User: The target is an ANTAR domain-containing protein.

Target sequence: MTSSTHPSSQSLPTTTDGLVKELQRVRAENRQLKHALASHALVDQAIGVLTVLGQISPSDGFTVLREVSQHTNVRLTVVAEYLLKHAQGAALPDLLLGELHAALARHAAPPAAT

Starting binder: MTEMERLYLEYSARLERIMEKAKEKGDEDLEDRAVIAYHELKFAFMAGDARGVQKYVEVTKELEKLA

Folding the sequences together gives this model.
């Protein structure tokens, strides 16, 4: 036996209940986007590490990351995680280290004419 | 907004939703494929590579069937 003036009415966007529902919707979408951003953000950070290690473009860094993953059969995000830990001082497993060096060499920029 | 900018914005967002769904259900292969497509779409867009953008638009549609 509730009043017909429900705050959740969509035709009255200034109601308190309507504002709360919209905030909840935006928060839910934001939470989903944050999960997706975390999935590819790790790879973006690993690309940054590779641009420094190989002196290569971000696009080439991503290609190196994919090659390491494919040639070692290690998942892309797992390789990225290892690279970030490596940038902080952790050792890479020998399999990843070997392929990383090979992939970076394949994409190395020619040295300046000196 | 150009058509290629519209495609990039729309499909990068769709790929993020595919990643979210894949992560929620523990589908690691789908998650990785969506992450790859996300970065390939981004680099194609940044390079002005219209064929690359369209390729990964189609990849996104195929991945959505699996999400």
């Amino acid at each position: 036996m509730t009043s017909s003036t429900h705050p959740s009415s969509q035709s009255l966007p200034t109601t308190t209940d309507g504002l709360v529902k919209e905030l909840q919707r935006v928060r839910a979408e934001n939470r989903q986007l944050k999960h997706a951003l975390a999935s590819h953000a790790l790879v973006d950070q690993a690309i940054g590490v590779l641009t420094v290690l190989g002196q290569i473009s971000p696009s080439d860094g991503f290609t190196v990351l994919r090659e390491v993953s494919q040639h070692t059969n290690v998942r892309l995000t797992v390789v990225a995680e290892y690279l970030l830990k490596h940038a902080q001082g952790a050792a890479l497993p020998d399999l990843l280290l070997g392929e990383l060096h090979a992939a970076l060499a394949r994409h190395a920029a020619p040295p300046a004419a000196t | 907004m150009t058509e290629m900018e519209r495609l990039y914005l729309e499909y990068s967002a769709r790929l993020e939703r595919i990643m979210e769904k894949a992560k929620e259900k523990g589908d690691e292969d789908l998650e990785d494929r969506a992450v790859i497509a996300y970065h390939e779409l981004k680099f194609a867009f940044m390079a002005g590579d219209a064929r690359g953008v369209q390729k990964y638009v189609e990849v996104t549609k195929e991945l959505e069937k699996l999400a």

All structures and binding outcomes here are computed predictions, and none comes from an assay.

Binder E40, in helix 2, lies against target F62 and forms a salt bridge with target R66. Predict the consequence of E40S for target engagement.

Reply: Probably weaker engagement. Serine only grazes those residues, and in this setting nothing seems to make up for the lost salt bridge. The start remains the parent sequence, the best so far.

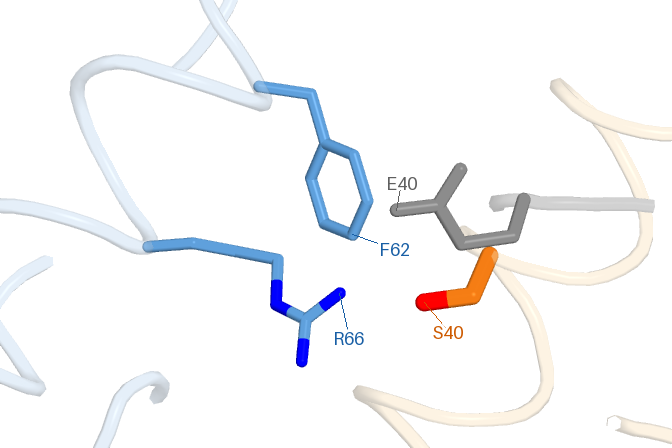
E40S beside target F62 and R66, with the old side chain gray, the new one orange and target residues blue. Dashes in these pictures mark polar contacts in a single prediction; the text counts only contacts that most of the models share.

User: Binder K42, also in helix 2, pairs with target D44. Is E40G+K42L predicted to bind more weakly than the parent sequence, or more strongly?

Reply: More weakly, most likely. Glycine just brushes target F62, leucine finds no lasting partner, and binder H39 packs less against target D44. Losing both salt bridges may be the cause, though their effects cannot be separated.

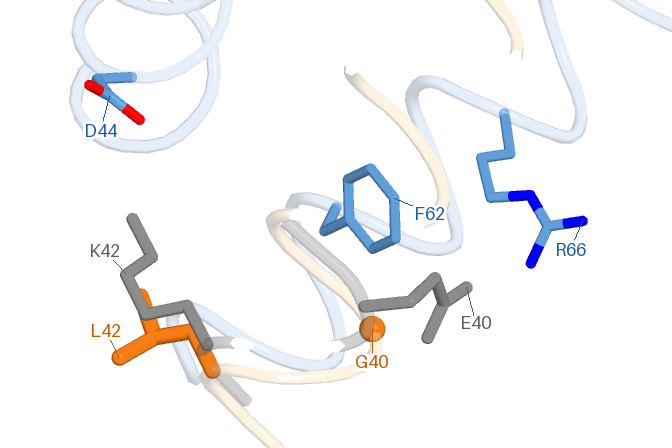
E40G+K42L with target D44, F62 and R66.

User: Binder E28, early in helix 2, meets target R75 through packing, a salt bridge and a backbone hydrogen bond. Is E28L a weaker or stronger partner in the model?

Reply: Stronger, the prediction suggests, so it becomes the parent sequence. Leucine keeps only the packing, perhaps suiting arginine's hydrocarbon stem. Binder D32 loses its own bridge to target R75 but hydrogen-bonds to the backbone of target T77, which binder V35 now also touches.

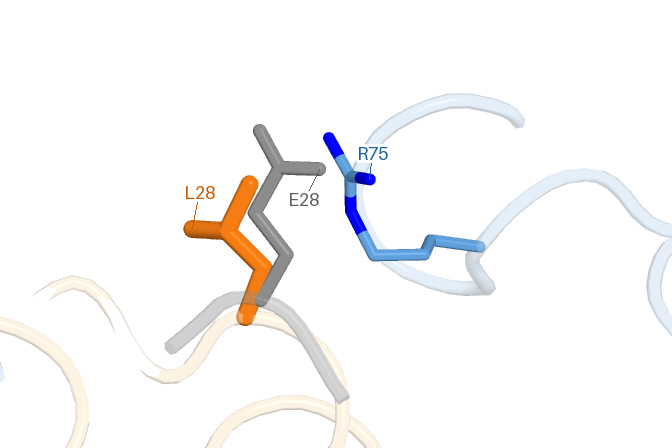
E28L with target R75.

User: Binder E20, in helix 1, rests against target Q32. Is E20W expected to make this a weaker binder?

Reply: Not weaker, just about equivalent in the prediction. Tryptophan keeps that contact and reaches target H35, but the extra surface apparently adds little. It is not kept.

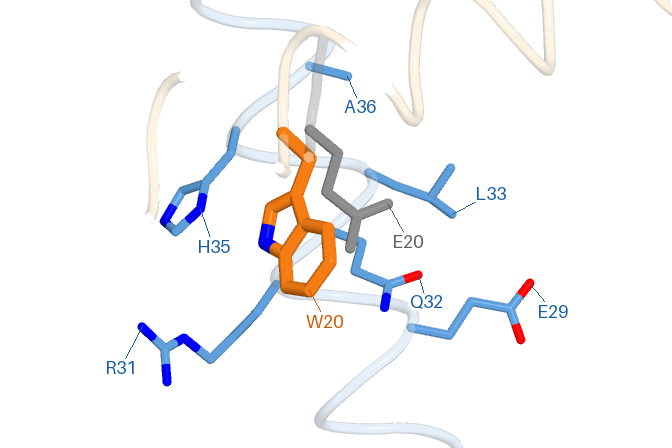
E20W with nearby target residues, including Q32 and H35.

User: Binder E24, in helix 1, hydrogen-bonds to target Q32. Binder H39, in helix 2, touches target H40, V43 and F62, and hydrogen-bonds to target D44 and the H40 backbone. Is E24H+H39F predicted to bind more tightly?

Reply: Yes, more tightly, as modelled, and both replacements carry forward. Binder H24 leans on target Q32, while binder F39 gives up the hydrogen bonds and nestles among target H40, V43, D44, I47 and F62. A nonpolar ring plausibly suits this largely hydrophobic patch, but neither replacement can be credited alone.

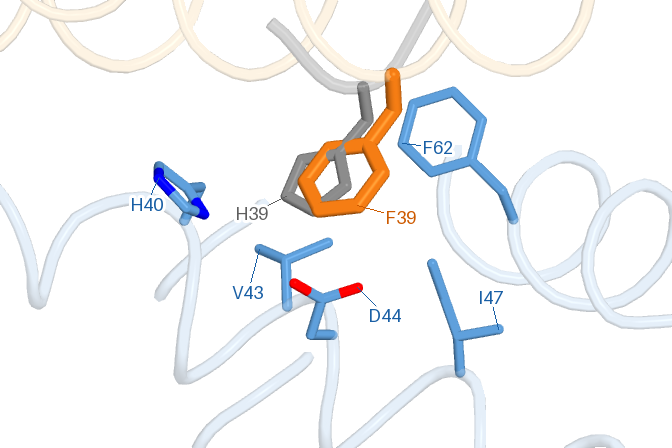
H39F with target H40, V43, D44, I47 and F62.

User: In helix 2, binder Y38 touches target H40, and binder F43 covers target I47, P58, S59 and F62. Judge Y38Q+F43V: does computed binding drop?

Reply: Yes, predicted binding drops sharply. No reliable bound arrangement emerges, so the new contacts are unknown. Removing both aromatic rings probably strips away too much packing.

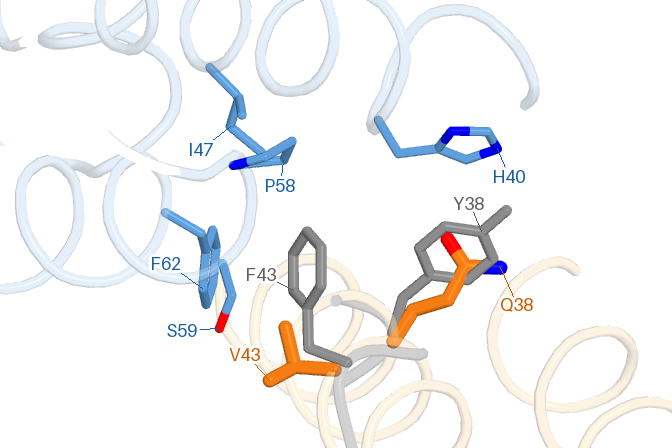
Y38Q+F43V laid onto the parent sequence's pose, with target H40, I47, P58, S59 and F62.

User: Binder D32, in helix 2, again has a salt bridge to target R75, and binder E40 still pairs with target R66. Predict the consequence of D32L+E40N.

Reply: Probably much weaker engagement, with no trustworthy placement on the target. Both acids facing these arginines are gone, which may matter, but the result cannot be pinned on either replacement.

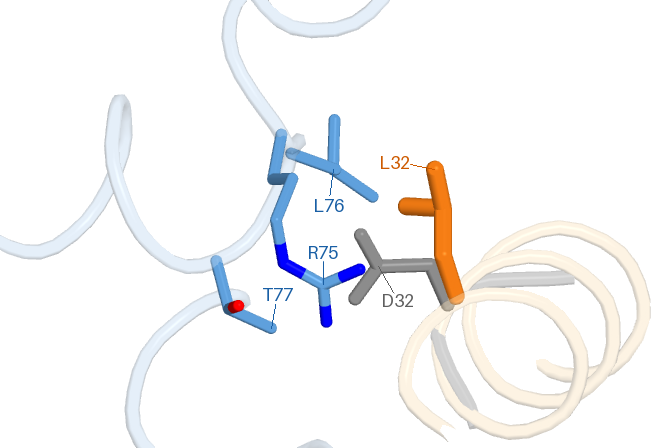
D32L laid onto the parent sequence's pose, with target R75, L76 and T77.

User: Binder M19, in helix 1, lies across target S39 and H40. Would the predicted binding of M19V be weaker or stronger?

Reply: Weaker, most likely. Valine touches target A36 instead. Its short, branched side chain seems unable to span the surface that methionine covers.

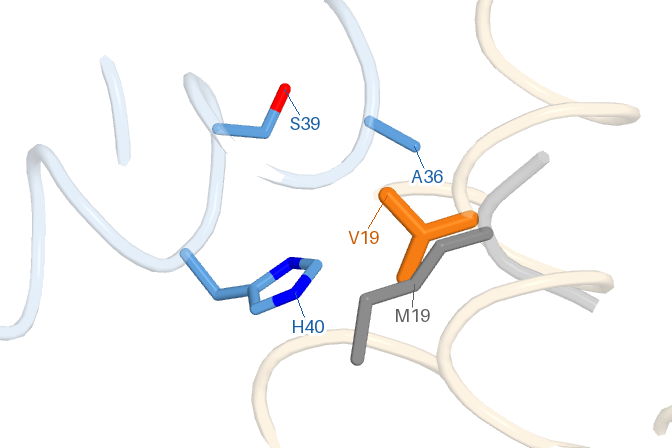
M19V with target A36, S39 and H40.

User: Binder E40 still contacts target F62 and R66, while binder M46, in helix 2, has no persistent target contact. Is E40S+M46Q expected to be a weaker or stronger partner?

Reply: Stronger, it appears from the prediction, and this is the new parent sequence. Serine hardly reaches its neighbors, and glutamine stays off the interface. Elsewhere, binder K23 gains a hydrogen bond to the target H35 backbone, and binder D32 trades its salt bridge for target L76 and the T77 backbone.

Contacts at the replaced positions do not explain the gain. E40S alone fares worse in the starting binder, so M46Q, the intervening replacements or both may account for the difference.

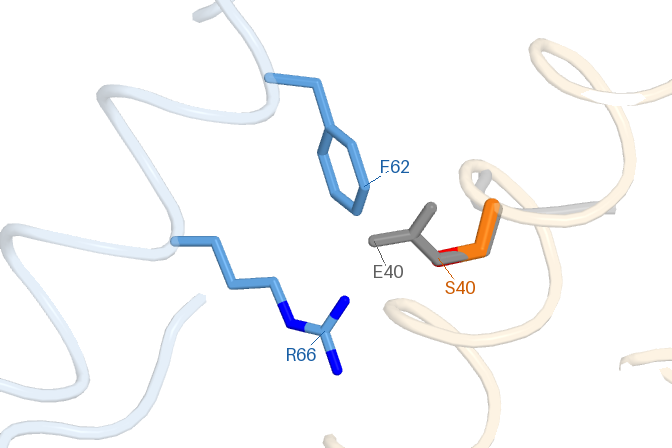
E40S with target F62 and R66.

User: Binder E16, in helix 1, touches target H40 and hydrogen-bonds to it. Does E16F make this a weaker binder in the model?

Reply: Yes, a far weaker one by prediction. Phenylalanine still touches the histidine but cannot supply that bond. Binder M19 also loses target S39 and H40, and binder K23 loses its bond to the target H35 backbone, suggesting that glutamate helps seat helix 1.

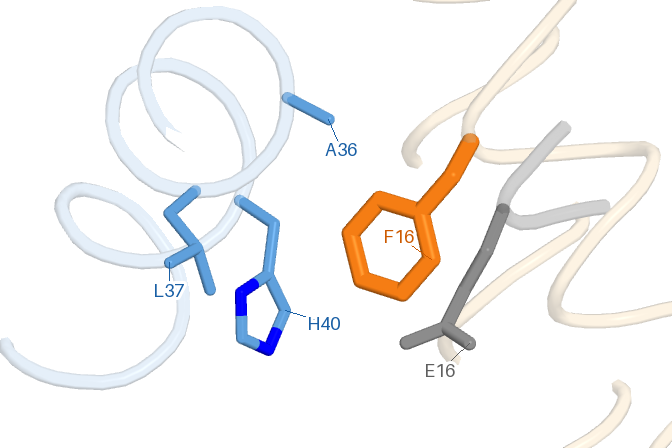
E16F with target A36, L37 and H40.

User: Binder K42 pairs with target D44, and binder F43 sits on target I47, P58, S59 and F62. Is K42E+F43W expected to bind more tightly?

Reply: No, it is predicted to bind far less tightly, and no dependable complex emerges. Glutamate could repel target D44, and tryptophan could crowd its site. Either or both may be responsible.

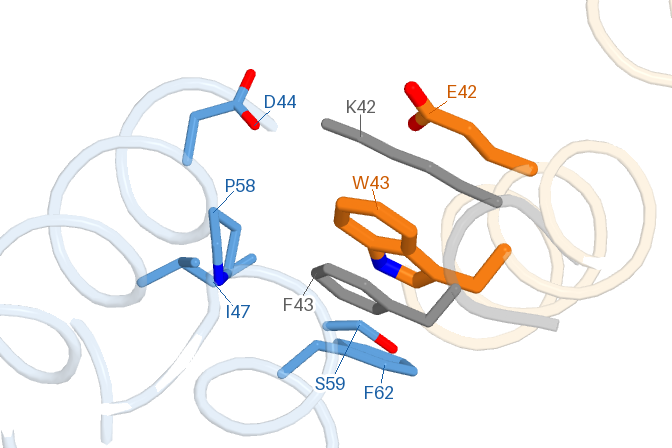
K42E+F43W with target D44, I47, P58, S59 and F62.

User: Binder E16 bonds to target H40, and binder E31, in helix 2, touches and hydrogen-bonds to target S39. Judge E16F+E31M: does predicted binding drop?

Reply: Yes, computed binding drops steeply. Phenylalanine touches target L37 and H40, methionine only skims target S39, and binder M19 and K23 lose the same contacts as with E16F alone. That replacement is already very costly, so the effect of E31M is unclear.

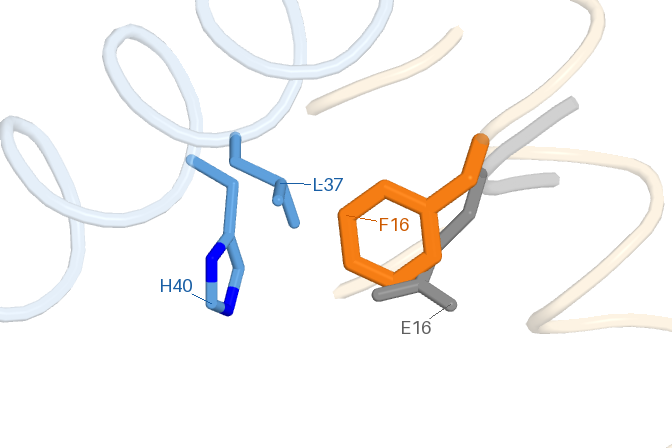
E16F with target L37 and H40.

User: Binder Y38 rests against target H40. Predict the consequence of Y38M.

Reply: Probably much weaker engagement. Methionine keeps the contact, but binder E16 loses its packing against target H40, and binder K23 lets go of target H35. Tyrosine's rigid ring may support the surrounding contacts in a way a flexible chain cannot.

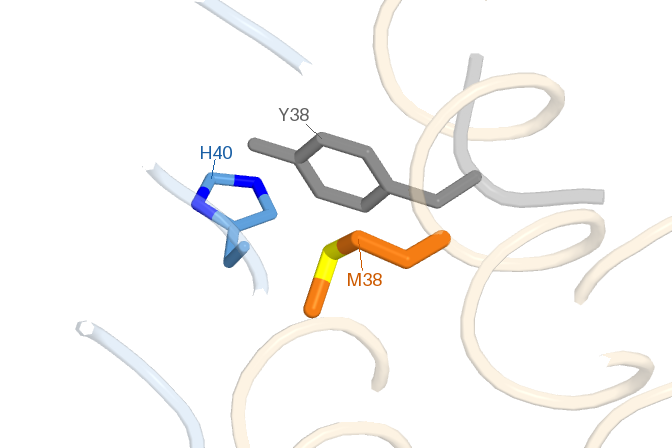
Y38M with target H40.

User: Binder M19 spans target S39 and H40. Would the modelled binding of M19R be weaker or stronger?

Reply: Far weaker, most likely. Arginine scarcely meets either residue, binder K23 loses target H35, and binder V35 loses target H40. Together with M19V, this suggests the site needs a side chain that is both long and nonpolar.

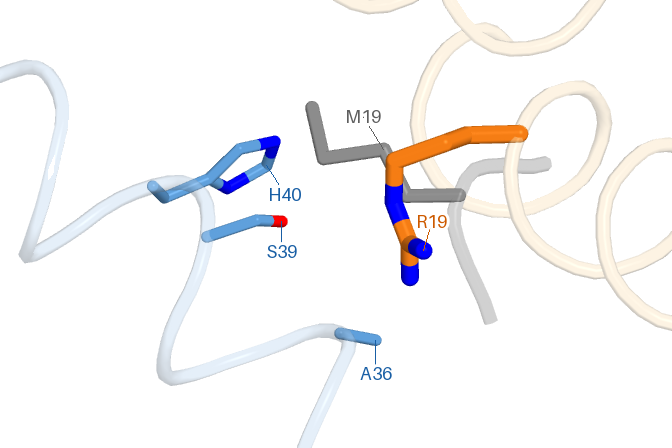
M19R with target A36, S39 and H40.

User: Binder K23, in helix 1, touches target H35 and hydrogen-bonds to its backbone and to target S39. Is K23F predicted to be a weaker or stronger partner?

Reply: Weaker, it appears from the model. Phenylalanine still lies against target H35, but both hydrogen bonds vanish, and binder V35 slips off target H40. Packing alone seems a poor substitute for lysine's amino group.

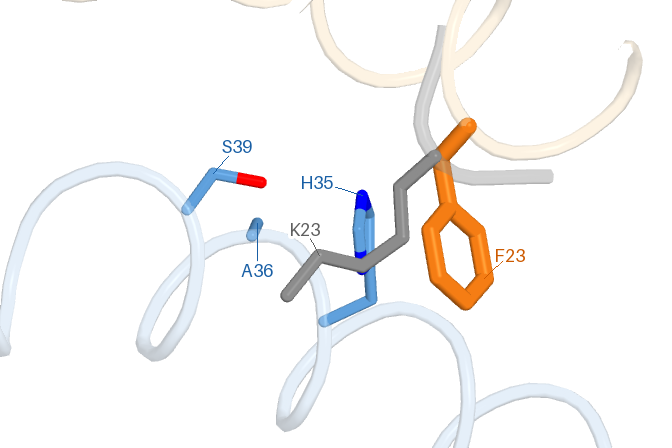
K23F with target H35, A36 and S39.

User: Binder D32 touches target R75 and L76 and hydrogen-bonds to the backbone of target L76 and T77. Is D32E expected to make this a weaker binder?

Reply: Not weaker, just roughly equivalent as computed. Glutamate keeps target L76 and gains a salt bridge to target R75, but loses the bond to target T77. Binder K23 gains a hydrogen bond, while binder M19, V35 and I36 shed some packing. These shifts may cancel, and the parent sequence stays.

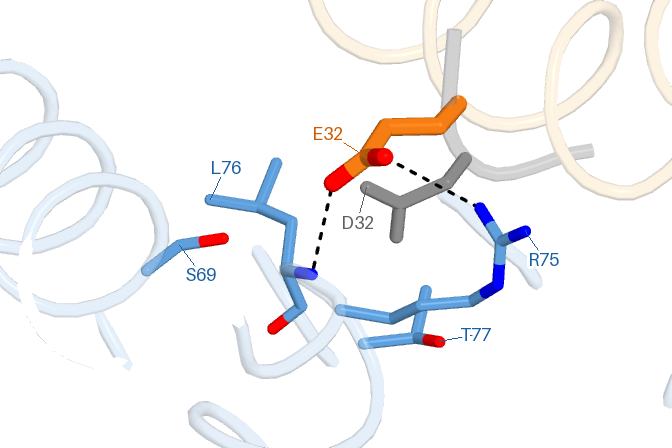
D32E with target S69, R75, L76 and T77.

User: Which design is best overall, and what does this target want from a binder?

Reply: The best is E24H+E28L+H39F+E40S+M46Q, predicted to bind far better than the start, with a confidently modelled interface.

Final binder: MTEMERLYLEYSARLERIMEKAKHKGDLDLEDRAVIAYFSLKFAFQAGDARGVQKYVEVTKELEKLA

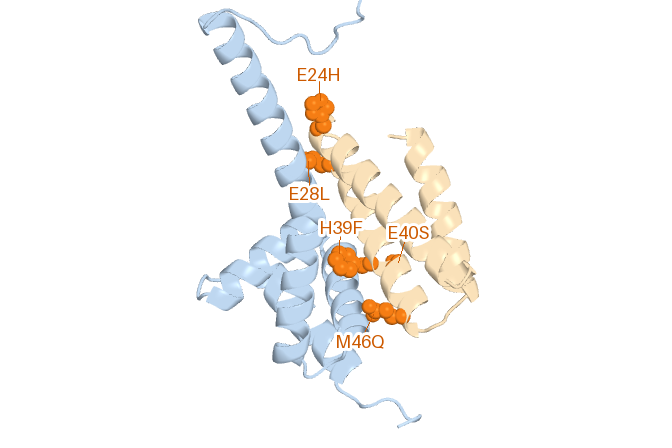
The whole final complex, target pale blue and binder pale orange, with side chains that differ from the start as orange spheres.

The predictions favor close packing around target H40. It takes a hydrogen bond from binder E16 and is flanked by the long nonpolar M19, the aromatic Y38 and V35 of the binder. Next to it, binder F39 and F43 cover the hydrophobic patch of target V43, I47, P58 and F62, although their support comes only from paired replacements.

Polar partners surround this core: binder K23 for target H35 and S39, binder E31 for target S39, and binder K42 for target D44. Only K23 among these is tested alone. At the target's R75 loop, leucine is favored at binder position 28, and either acid serves at 32. The salt bridge to target R66 is dispensable in the final design.

The predictions argue against phenylalanine at binder positions 16 or 23, a short or charged residue at 19, and methionine at 38. More tentatively, they discourage resizing binder F43 or removing the positive charge of binder K42.